User: The target is a HEAT repeat domain-containing protein from Bacilli.

Target sequence: MKQFETALPEQYETLKKQANYTSSWRERLDAVEKLSAYQHDKIIDLLLNRMQHDTVYKVQVAAYEALVALGEDVEKPSPARFDIIKGTDKIFLRVKKSLPKDHTVADFADKLKRMRLDVFDAYEGDKGVQFMNWLEERWAKL

Starting antibody Fv, numbered sequentially along each chain: VH: QVQLQESGPGLVAPSQSLSITCTVSGFSLTNFGVNWVRQPPGKGLEWLGMIRNNGATTYNSALKSRLSISKDNSKSQVFLKMNSLHTDDTARYYCARTRNGFLAYWGQGTTLTVSS VL: DIVLTQSPASLSASVGETVTITCRASGNVDDNLAWYQQKQGKSPQLLVYYASNLKDGVPSRFSGSGSGTQYSLKINSLQPDDFGSYYCQHRDDGISTFGGGTKLEIK

A model of the two together, with the target as the first chain:
């Protein structure tokens, strides 16, 4: 039987910021895993938000698993079938317009990372090993 | 099958105390918490508080000084107690349980009338 | 604490019409918002959770939308069974807050 801390961790504000850090899904995942040791209302609500709201499915699943272990009745989220970020086409078009007419997809990826690290990171996490193939296909249609 | 059922005194005089019992079935109180919500006649819903599976409680801040929620896991019962009743406490009282963070399972409610 | 303001407070509509009920939060609720239906003399029933997820068994003519501080429940092609009261609800730190409600009446 798992034992959980019931007091809020001393580093709660730091972990909360980490769990909400939009520019690194890996940092959000690390925070979710650390928060899972605490059976506290603030932690439960933070995990519920990550499970439902996070753009990266791996983070959603980690939050789901933590919530089940903490005694919450939750349904495992399904992977998104649509753009994980609202307005992706507008963002990508802005990046494209900031580059020379003859730029490559590699140039586009580098510029996207510089202009919108949060968007780059989310799609890298969402698409995994297929990220560059997906990005090239999307970029070609702009 | 998750079920919740409220039972209470029906009629209570002002300044007295209320005790309402929520009896649950289809789940264990050691696994899931229970919420209390009330509704005055013709008015909206007001959340009162909750008790978690581990016994920790959280209350509506406006009512906290008068509320106490407790449970008996072995009897599958949750208790709502409210002191110093006013006629404004006249309402239908519900217990409810969450799924996905929101109140998916509700009892039928029990009416409390606070009157001389 | 977050305050939820529903509008309109009451609404008259005919069977077959489409209606929209709104819920405005005093601060960002980050989609931690649900919608409930309460028919006369009955317990509330969860319709929508996390702003846009339909609870199993809820007809697809119901839909939730919105973000940040502005949320809506839309009911397409009203049926006789849809008349009653509707409430939005926010959850934060284990605390739940309900909107004031919208009463949907047959015209």
């Amino acid at each position: 039987m798992k034992q959980f801390e019931t007091a809020l961790p001393e580093q709660y504000e730091t972990l909360k910021k980490q769990a909400n850090y939009t520019s690194s899904w890996r940092e959000r995942l690390d925070a979710v895993e650390k928060l899972s040791a605490y059976q506290h209302d603030k932690i439960i609500d933070l995990l519920l938000n990550r499970m439902q709201h996070d753009t990266v499915y791996k983070v959603q699943v980690a939050a789901y698993e933590a919530l089940v272990a903490l005694g919450e009745d939750v349904e495992k989220p399904s992977p998104a079938r649509f753009d994980i970020i609202k307005g992706t086409d507008k963002i990508f078009l802005r990046v494209k317009k900031s580059l020379p007419k003859d730029h490559t997809v590699a140039d586009f990826a580098d510029k996207l990372k510089r202009m919108r690290l949060d968007v780059f990171d989310a799609y890298e996490g969402d698409k995994g090993v297929q990220f560059m193939n997906w990005l090239e296909e999307r970029w070609a249609k702009l | 099958q998750v079920q919740l059922q409220e039972s209470g005194p029906g009629l209570v005089a002002p300044s007295q105390s209320l005790s309402i019992t929520c009896t649950v079935s289809g789940f264990s109180l050691t696994n899931f918490g229970v919420n209390w919500v009330r509704q005055p006649p013709g008015k909206g819903l007001e959340w009162l508080g909750m008790i978690r599976n581990n016994g920790a409680t959280t209350y509506n801040s406006a009512l906290k000084s008068r509320l106490s929620i407790s449970k008996d896991n072995s009897k599958s019962q949750v208790f709502l107690k409210m002191n110093s009743l006013h006629t404004d406490d006249t309402a239908r009282y519900y217990c409810a349980r969450t799924r996905n963070g929101f109140l998916a399972y509700w009892g039928q409610g029990t009416t409390l009338t606070v009157s001389s | 604490d977050i305050v939820l303001t529903q509008s309109p407070a009451s609404l008259s509509a005919s069977v077959g019409e489409t209606v929209t009920i709104t819920c405005r939060a005093s601060g960002n609720v980050d989609d931690n918002l649900a919608w409930y239906q309460q028919k006369q003399g009955k317990s509330p029933q969860l319709l929508v959770y996390y702003a846009s997820n339909l609870k199993d068994g809820v007809p697809s003519r119901f839909s939730g939308s919105g973000s940040g501080t502005q949320y809506s429940l839309k009911i397409n092609s009203l049926q006789p069974d849809d008349f009653g009261s509707y409430y939005c609800q926010h959850r934060d730190d284990g605390i739940s807050t309900f909107g004031g409600g919208t009463k949907l009446e047959i015209k």

All structures and outcomes here are model predictions, not experimental results.

What does heavy G101Y + light N53D do? Heavy G101 in CDR-H3 grazes target L48, and light N53 in CDR-L2 hydrogen-bonds to target Q52.

Reply: The pair is predicted to impair binding severely, and no reliable complex emerges. Tyrosine may not fit where glycine sat, or the added charge may be unwelcome. The starting design stays.

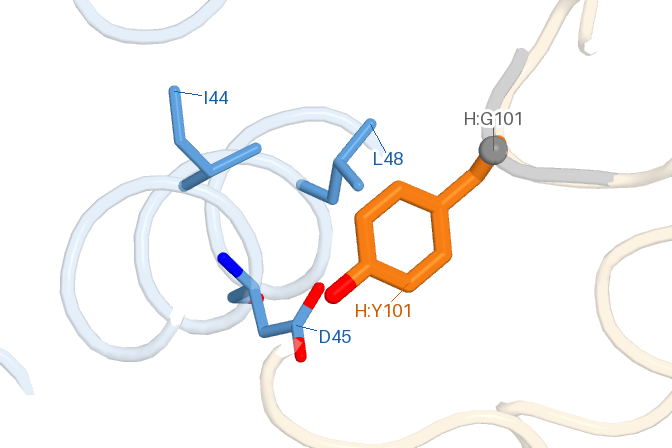
Heavy G101Y on the earlier pose near target I44, D45 and L48, with the old side chain gray, the new one orange and target residues blue. Dashes in these pictures mark polar contacts in a single prediction; the text follows the consensus of the predictions, so the two can differ.

User: What about heavy R52F + N53H in CDR-H2? R52 forms salt bridges with target D41 and E72, and N53 hydrogen-bonds to target Q39.

Reply: This is predicted to be strongly deleterious, leaving the binding mode uncertain. Phenylalanine cannot pair with carboxylates, a likely cost, though the histidine may contribute.

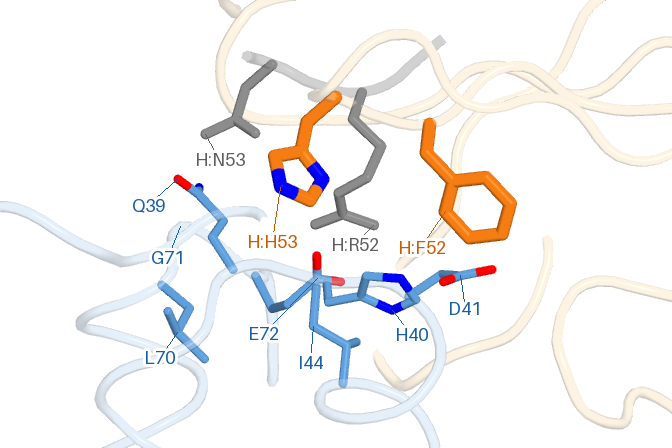
Heavy R52F + N53H near target Q39, D41 and E72.

User: Consider heavy N31G + F32L + light D31T. In CDR-H1, N31 brushes target G71 and F32 lies against the target's G71–D73 loop. Light D31 in CDR-L1 just reaches target H53.

Reply: Together they are predicted to improve binding, making this the best design so far. Heavy G31 still brushes G71, heavy L32 rests against E72 and D73, and light T31 hydrogen-bonds to H53. That bond may outweigh the loss of light Y50's packing against H53 and light N53's bond to Q52, but no substitution can be credited alone.

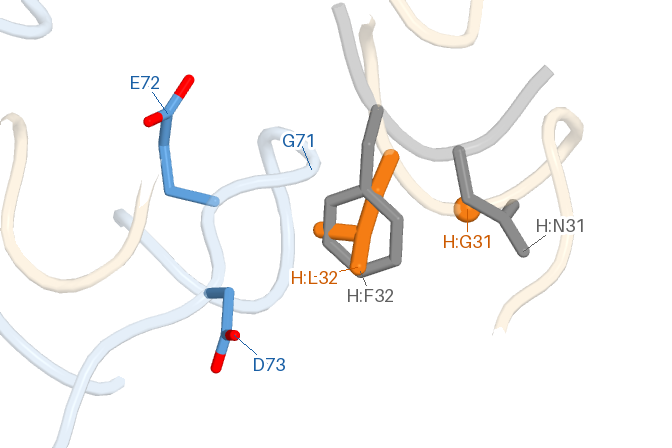
Heavy N31G + F32L beside target G71, E72 and D73.

User: On that design, what does heavy T58S + light S96R do? Heavy T58 in CDR-H2 hydrogen-bonds to target D41, while light S96 in CDR-L3 has no persistent target contact.

Reply: The pair is predicted to boost binding and is carried forward. Heavy S58 only skims D41, light R96 finds no stable partner, and heavy R99 gains packing against target E75. These contacts hardly explain the gain, although extra positive charge may suit this acidic surface.

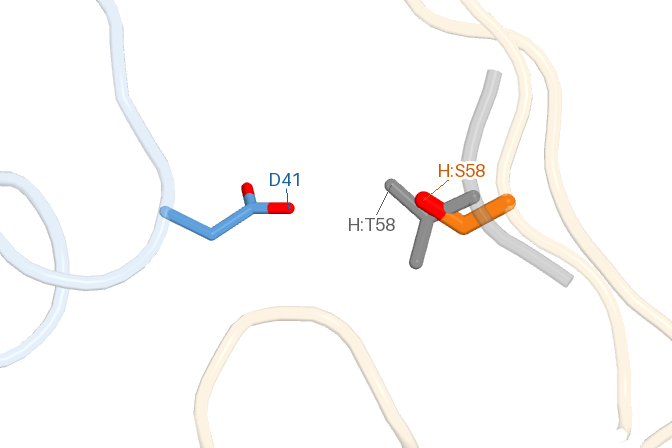
Heavy T58S beside target D41.

User: And heavy G31A + R97N? G31 lightly touches target G71, while R97 in CDR-H3 lies against target D73 and forms a salt bridge with it.

Reply: This is predicted to diminish binding sharply, so neither is kept. Heavy A31 retains the faint contact, but heavy N97, shorter and uncharged, no longer holds D73. The missing salt bridge is the likelier cause.

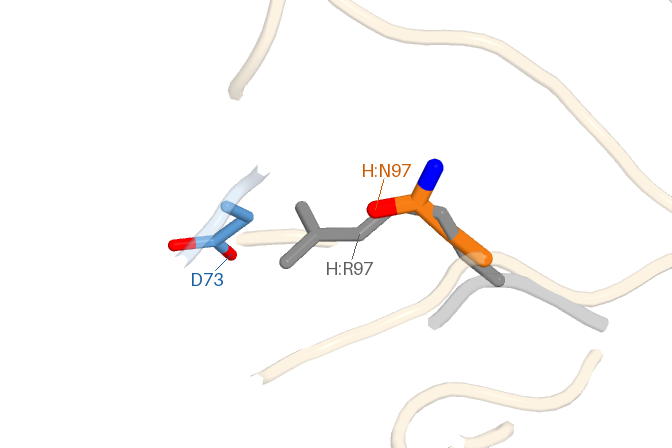
Heavy R97N beside target D73.

User: How does heavy R52S + light Y50S + R91H fare? Heavy R52 pairs with target D41, light Y50 in CDR-L2 leans on target Q52, and light R91 in CDR-L3 pairs with target D45.

Reply: It is predicted to be highly deleterious, with no dependable placement of the antibody. Serine and a mostly neutral histidine probably cannot replace the salt bridges, and the aromatic packing surface goes too. The design is dropped.

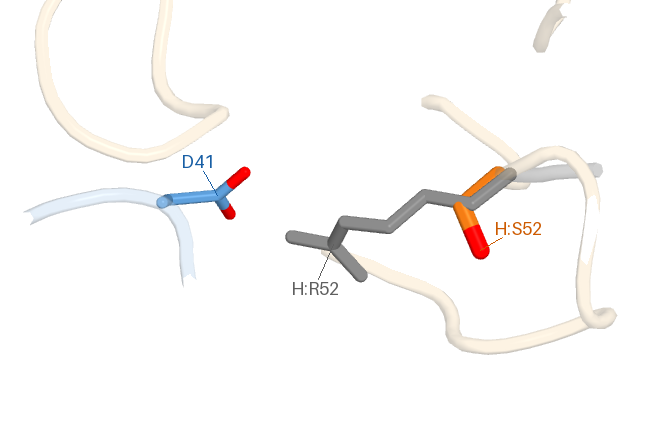
Heavy R52S on the earlier pose beside target D41.

User: What about heavy N100T + light R91K? Heavy N100 in CDR-H3 bonds backbone to backbone with target D73 and also hydrogen-bonds to the backbone of target E75. Light R91 has its salt bridge to D45.

Reply: These are predicted to impair binding greatly and are discarded. The complex is too uncertain to assign contacts. Branched threonine may disturb the backbone pairing, or lysine, despite its charge, may lack arginine's reach and bonding geometry.

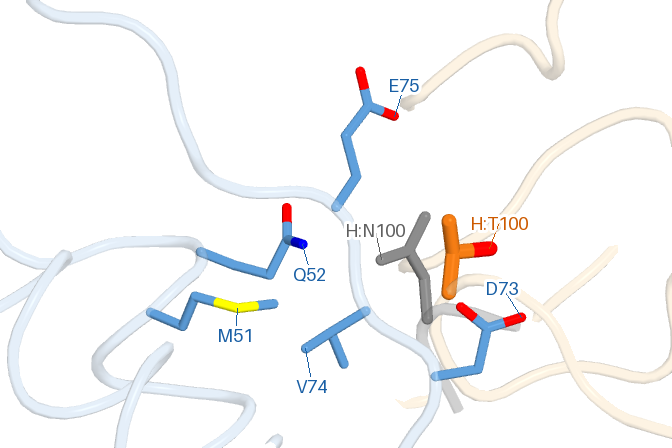
Heavy N100T on the earlier pose near target D73, V74 and E75.

User: Take heavy L32P + R99E + light D93L. Heavy L32 contacts target E72 and D73, and heavy R99 in CDR-H3 pairs with D73 and lies against E75. Light D93 in CDR-L3 sits near the like-charged target D41, forms a salt bridge with K42 and bonds through its backbone to D45.

Reply: The combination is predicted to diminish binding drastically and is set aside, with no trustworthy pose. Glutamate would face an acidic loop, leucine cannot pair with K42, and proline may distort CDR-H1. Any of these could be responsible.

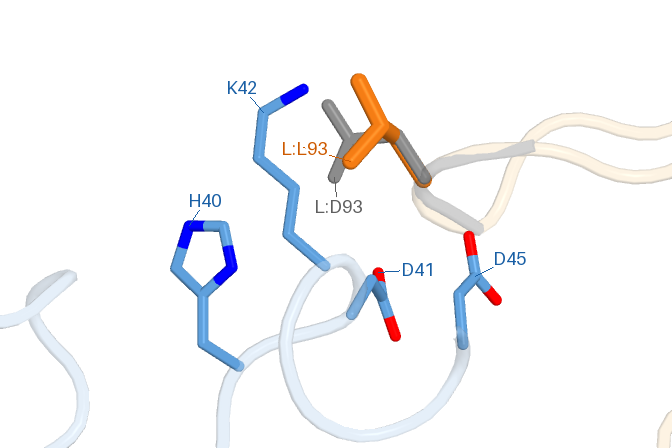
Light D93L on the earlier pose near target D41, K42 and D45.

User: What of heavy L32I + N100D + Y105H? L32 rests against target E72 and D73, N100 bonds to the target backbone at D73 and E75, and Y105 in CDR-H3 grazes D73.

Reply: This is predicted to be strongly deleterious and is not retained. Heavy D100 keeps the backbone bonds but brings a negative charge close to E75, plausibly causing repulsion. Heavy I32 contacts only D73, heavy H105 loses touch with the target, and heavy R97 no longer packs against D73, so the cost may be shared.

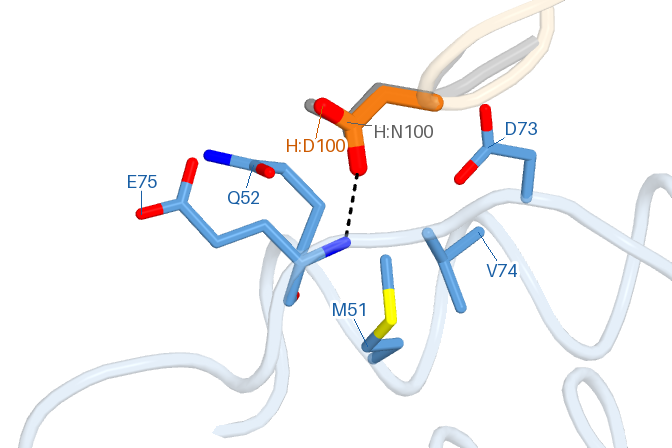
Heavy N100D near target D73, V74 and E75.

User: What does light D92Y do alone? This CDR-L3 aspartate sits close to target D45, which is also negative.

Reply: It is predicted to be beneficial and gives the best design so far. Light Y92 only brushes target K16 and D45, so relief of repulsion seems more important than new packing. Elsewhere, heavy R52 settles against Q39, light Y50 against L48, and light D30 gains a hydrogen bond to N49. Light D56 and D93 also lose their like-charge encounters with E75 and D41.

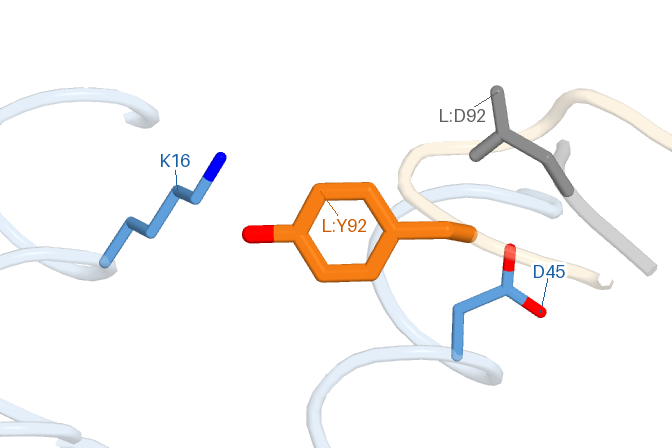
Light D92Y near target K16 and D45.

User: From there, how about heavy T98N + light Y92S? Heavy T98 in CDR-H3 skims target E72 and D73, and light Y92 has those faint contacts with K16 and D45.

Reply: The pair is predicted to be neutral, so the best design so far stands. Heavy N98 skims the same residues, and light S92 grazes D45. Unless the substitutions offset each other, this suggests that light position 92 benefits from losing its negative charge and needs no ring.

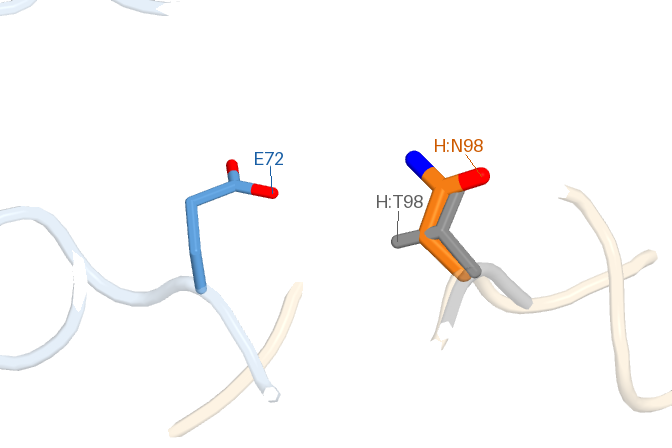
Heavy T98N beside target E72.

User: And heavy T98Y + light N32D? Heavy T98 has only marginal contact with target E72 and D73, as does light N32 in CDR-L1 with target D45 and N49.

Reply: These are predicted to improve binding, and both join the best design so far. Heavy Y98 remains marginal, while light D32 nestles against N49 and hydrogen-bonds to it, as light D30 gives up a bond there. A carboxylate accepts bonds well from an amide, which may explain the gain, but the tyrosine's share is unknown.

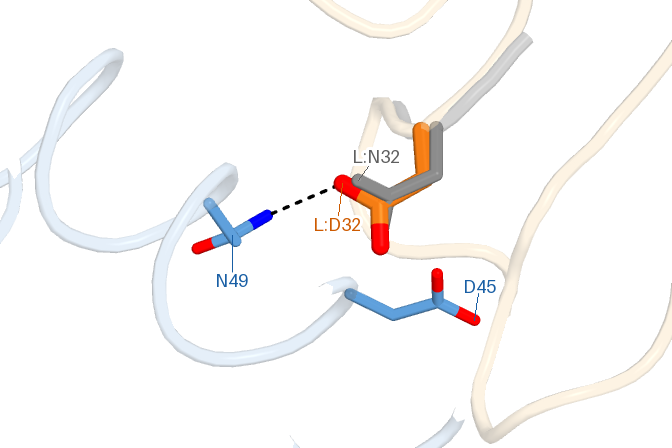
Light N32D near target D45 and N49.

User: Consider light T31D + D93E + R96Y. T31 touches and hydrogen-bonds to target H53. D93 now bonds to target Y12, pairs with K16, lies against K42 and makes a backbone bond to D45. R96 now forms salt bridges with target D41 and D45.

Reply: They are predicted to impair binding substantially and are left out. Light D31 only grazes H53, and light Y96 loses the salt bridges. Light E93 keeps the K42 packing and backbone bond, but loses Y12 and K16 and brings its charge near D45. Light D30 and D32 also lose bonds to N49. New contacts from heavy Y98 to E72 and heavy N100 to E75 apparently cannot offset the poorer charge match.

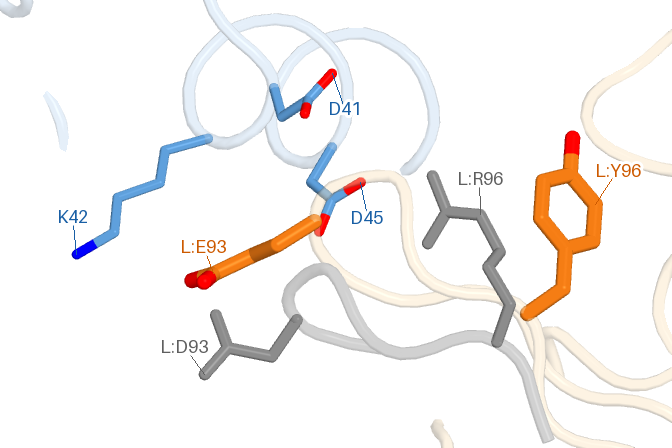
Light D93E + R96Y near target D41, K42 and D45, with the old binder laid onto the new pose.

User: What happens with heavy L32G + R97V? L32 lies against target D73, and R97 forms a salt bridge with it.

Reply: This is predicted to diminish binding steeply and is not adopted. Heavy G32 scarcely reaches D73, heavy V97 makes no lasting contact, and heavy R52 and N53 lose hold of target Q39. The light chain gains bonds to N49 and K42 but loses packing at H53. As with heavy R97N, the lost salt bridge is a likely cause, again not isolated.

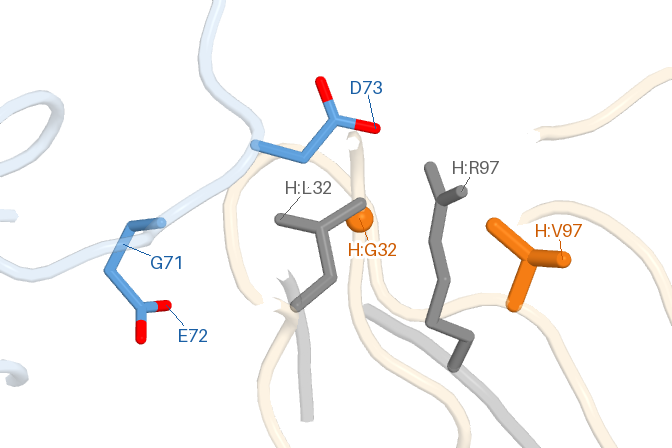
Heavy L32G + R97V near target G71, E72 and D73.

User: How about heavy N53K + S58N? N53 hydrogen-bonds to target Q39, and in the best design so far S58 does the same with target D41.

Reply: The pair is predicted to be deleterious, though less severely, and is not kept. Heavy K53 leaves Q39 to bond with the backbone of target A69 and lie against G71. Heavy N58 keeps the D41 bond and adds packing. The Q39 bond may be worth more than its replacements, but the contacts do not settle it.

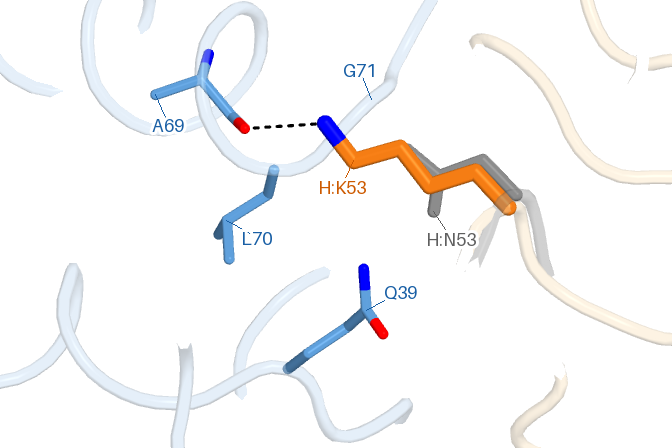
Heavy N53K near target Q39, A69 and G71.

User: What does heavy Y98K + light G94W do? Heavy Y98 brushes target E72 and D73, and light G94 in CDR-L3 makes a backbone hydrogen bond to target D45.

Reply: It is predicted to impair binding heavily and is dropped. Heavy K98 gains a salt bridge to E72, and light W94 keeps the backbone bond while pressing against D41 and K42. However, light D30 loses its backbone bond to N49, and light T31 and D93 lose packing against H53 and K42. The bulky tryptophan may displace the light-chain loops.

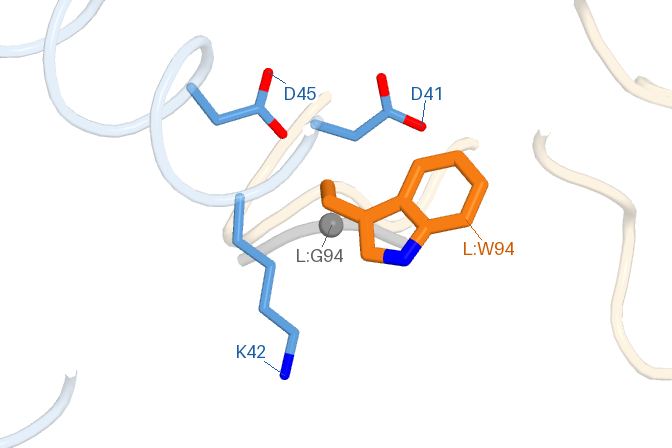
Light G94W near target D41, K42 and D45.

User: And heavy R52S + light Y50I? Heavy R52 lies against target Q39 and pairs with D41 and E72, while light Y50 covers target L48, Q52 and H53.

Reply: This is predicted to be highly deleterious, with no credible pose. Serine cannot span the acidic residues, and isoleucine lacks tyrosine's flat face. Every design replacing heavy R52 fares badly, though each carries other substitutions too.

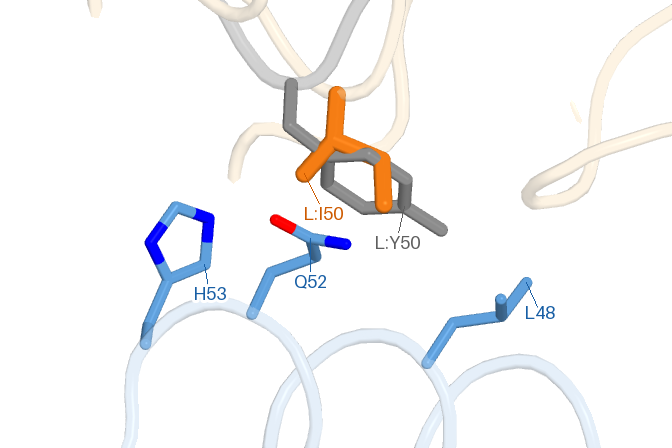
Light Y50I near target L48, Q52 and H53.

User: Which design is best overall, and what does this target want?

Reply: The best combines heavy N31G + F32L + T58S + T98Y with light D31T + N32D + D92Y + S96R. It is predicted to improve binding greatly over the start, with a confidently modelled interface.

Final sequence: VH: QVQLQESGPGLVAPSQSLSITCTVSGFSLTGLGVNWVRQPPGKGLEWLGMIRNNGATSYNSALKSRLSISKDNSKSQVFLKMNSLHTDDTARYYCARYRNGFLAYWGQGTTLTVSS VL: DIVLTQSPASLSASVGETVTITCRASGNVDTDLAWYQQKQGKSPQLLVYYASNLKDGVPSRFSGSGSGTQYSLKINSLQPDDFGSYYCQHRYDGIRTFGGGTKLEIK

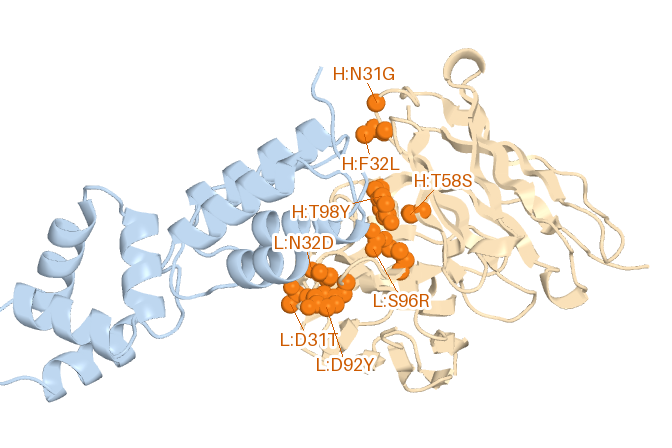
The final complex, with the target pale blue, the binder pale orange and side chains that differ from the start as orange spheres.

The predictions favor arginines facing the target's acidic residues: heavy R52 at D41 and E72, heavy R97 and R99 at D73, light R91 at D45, and light R96 at D41 and D45.

Around these, they favor compact polar side chains: heavy N53 and N54 for Q39, heavy S58 for D41, heavy N100 for the D73–E75 backbone, and light T31 for H53. Aspartate suits light position 32, facing N49, and light 93, reaching Y12 and K16. Packing comes from heavy L32 against D73 and the ring of light Y50 across the helix bearing L48, Q52 and H53.

They disfavor removing those arginines, adding bulk at light G94 or heavy G101, and placing negative charge at light 92 or heavy 99 and 100, beside target carboxylates. Only light D92Y is assessed alone, so the other preferences are inferred from combined substitutions and modelled contacts.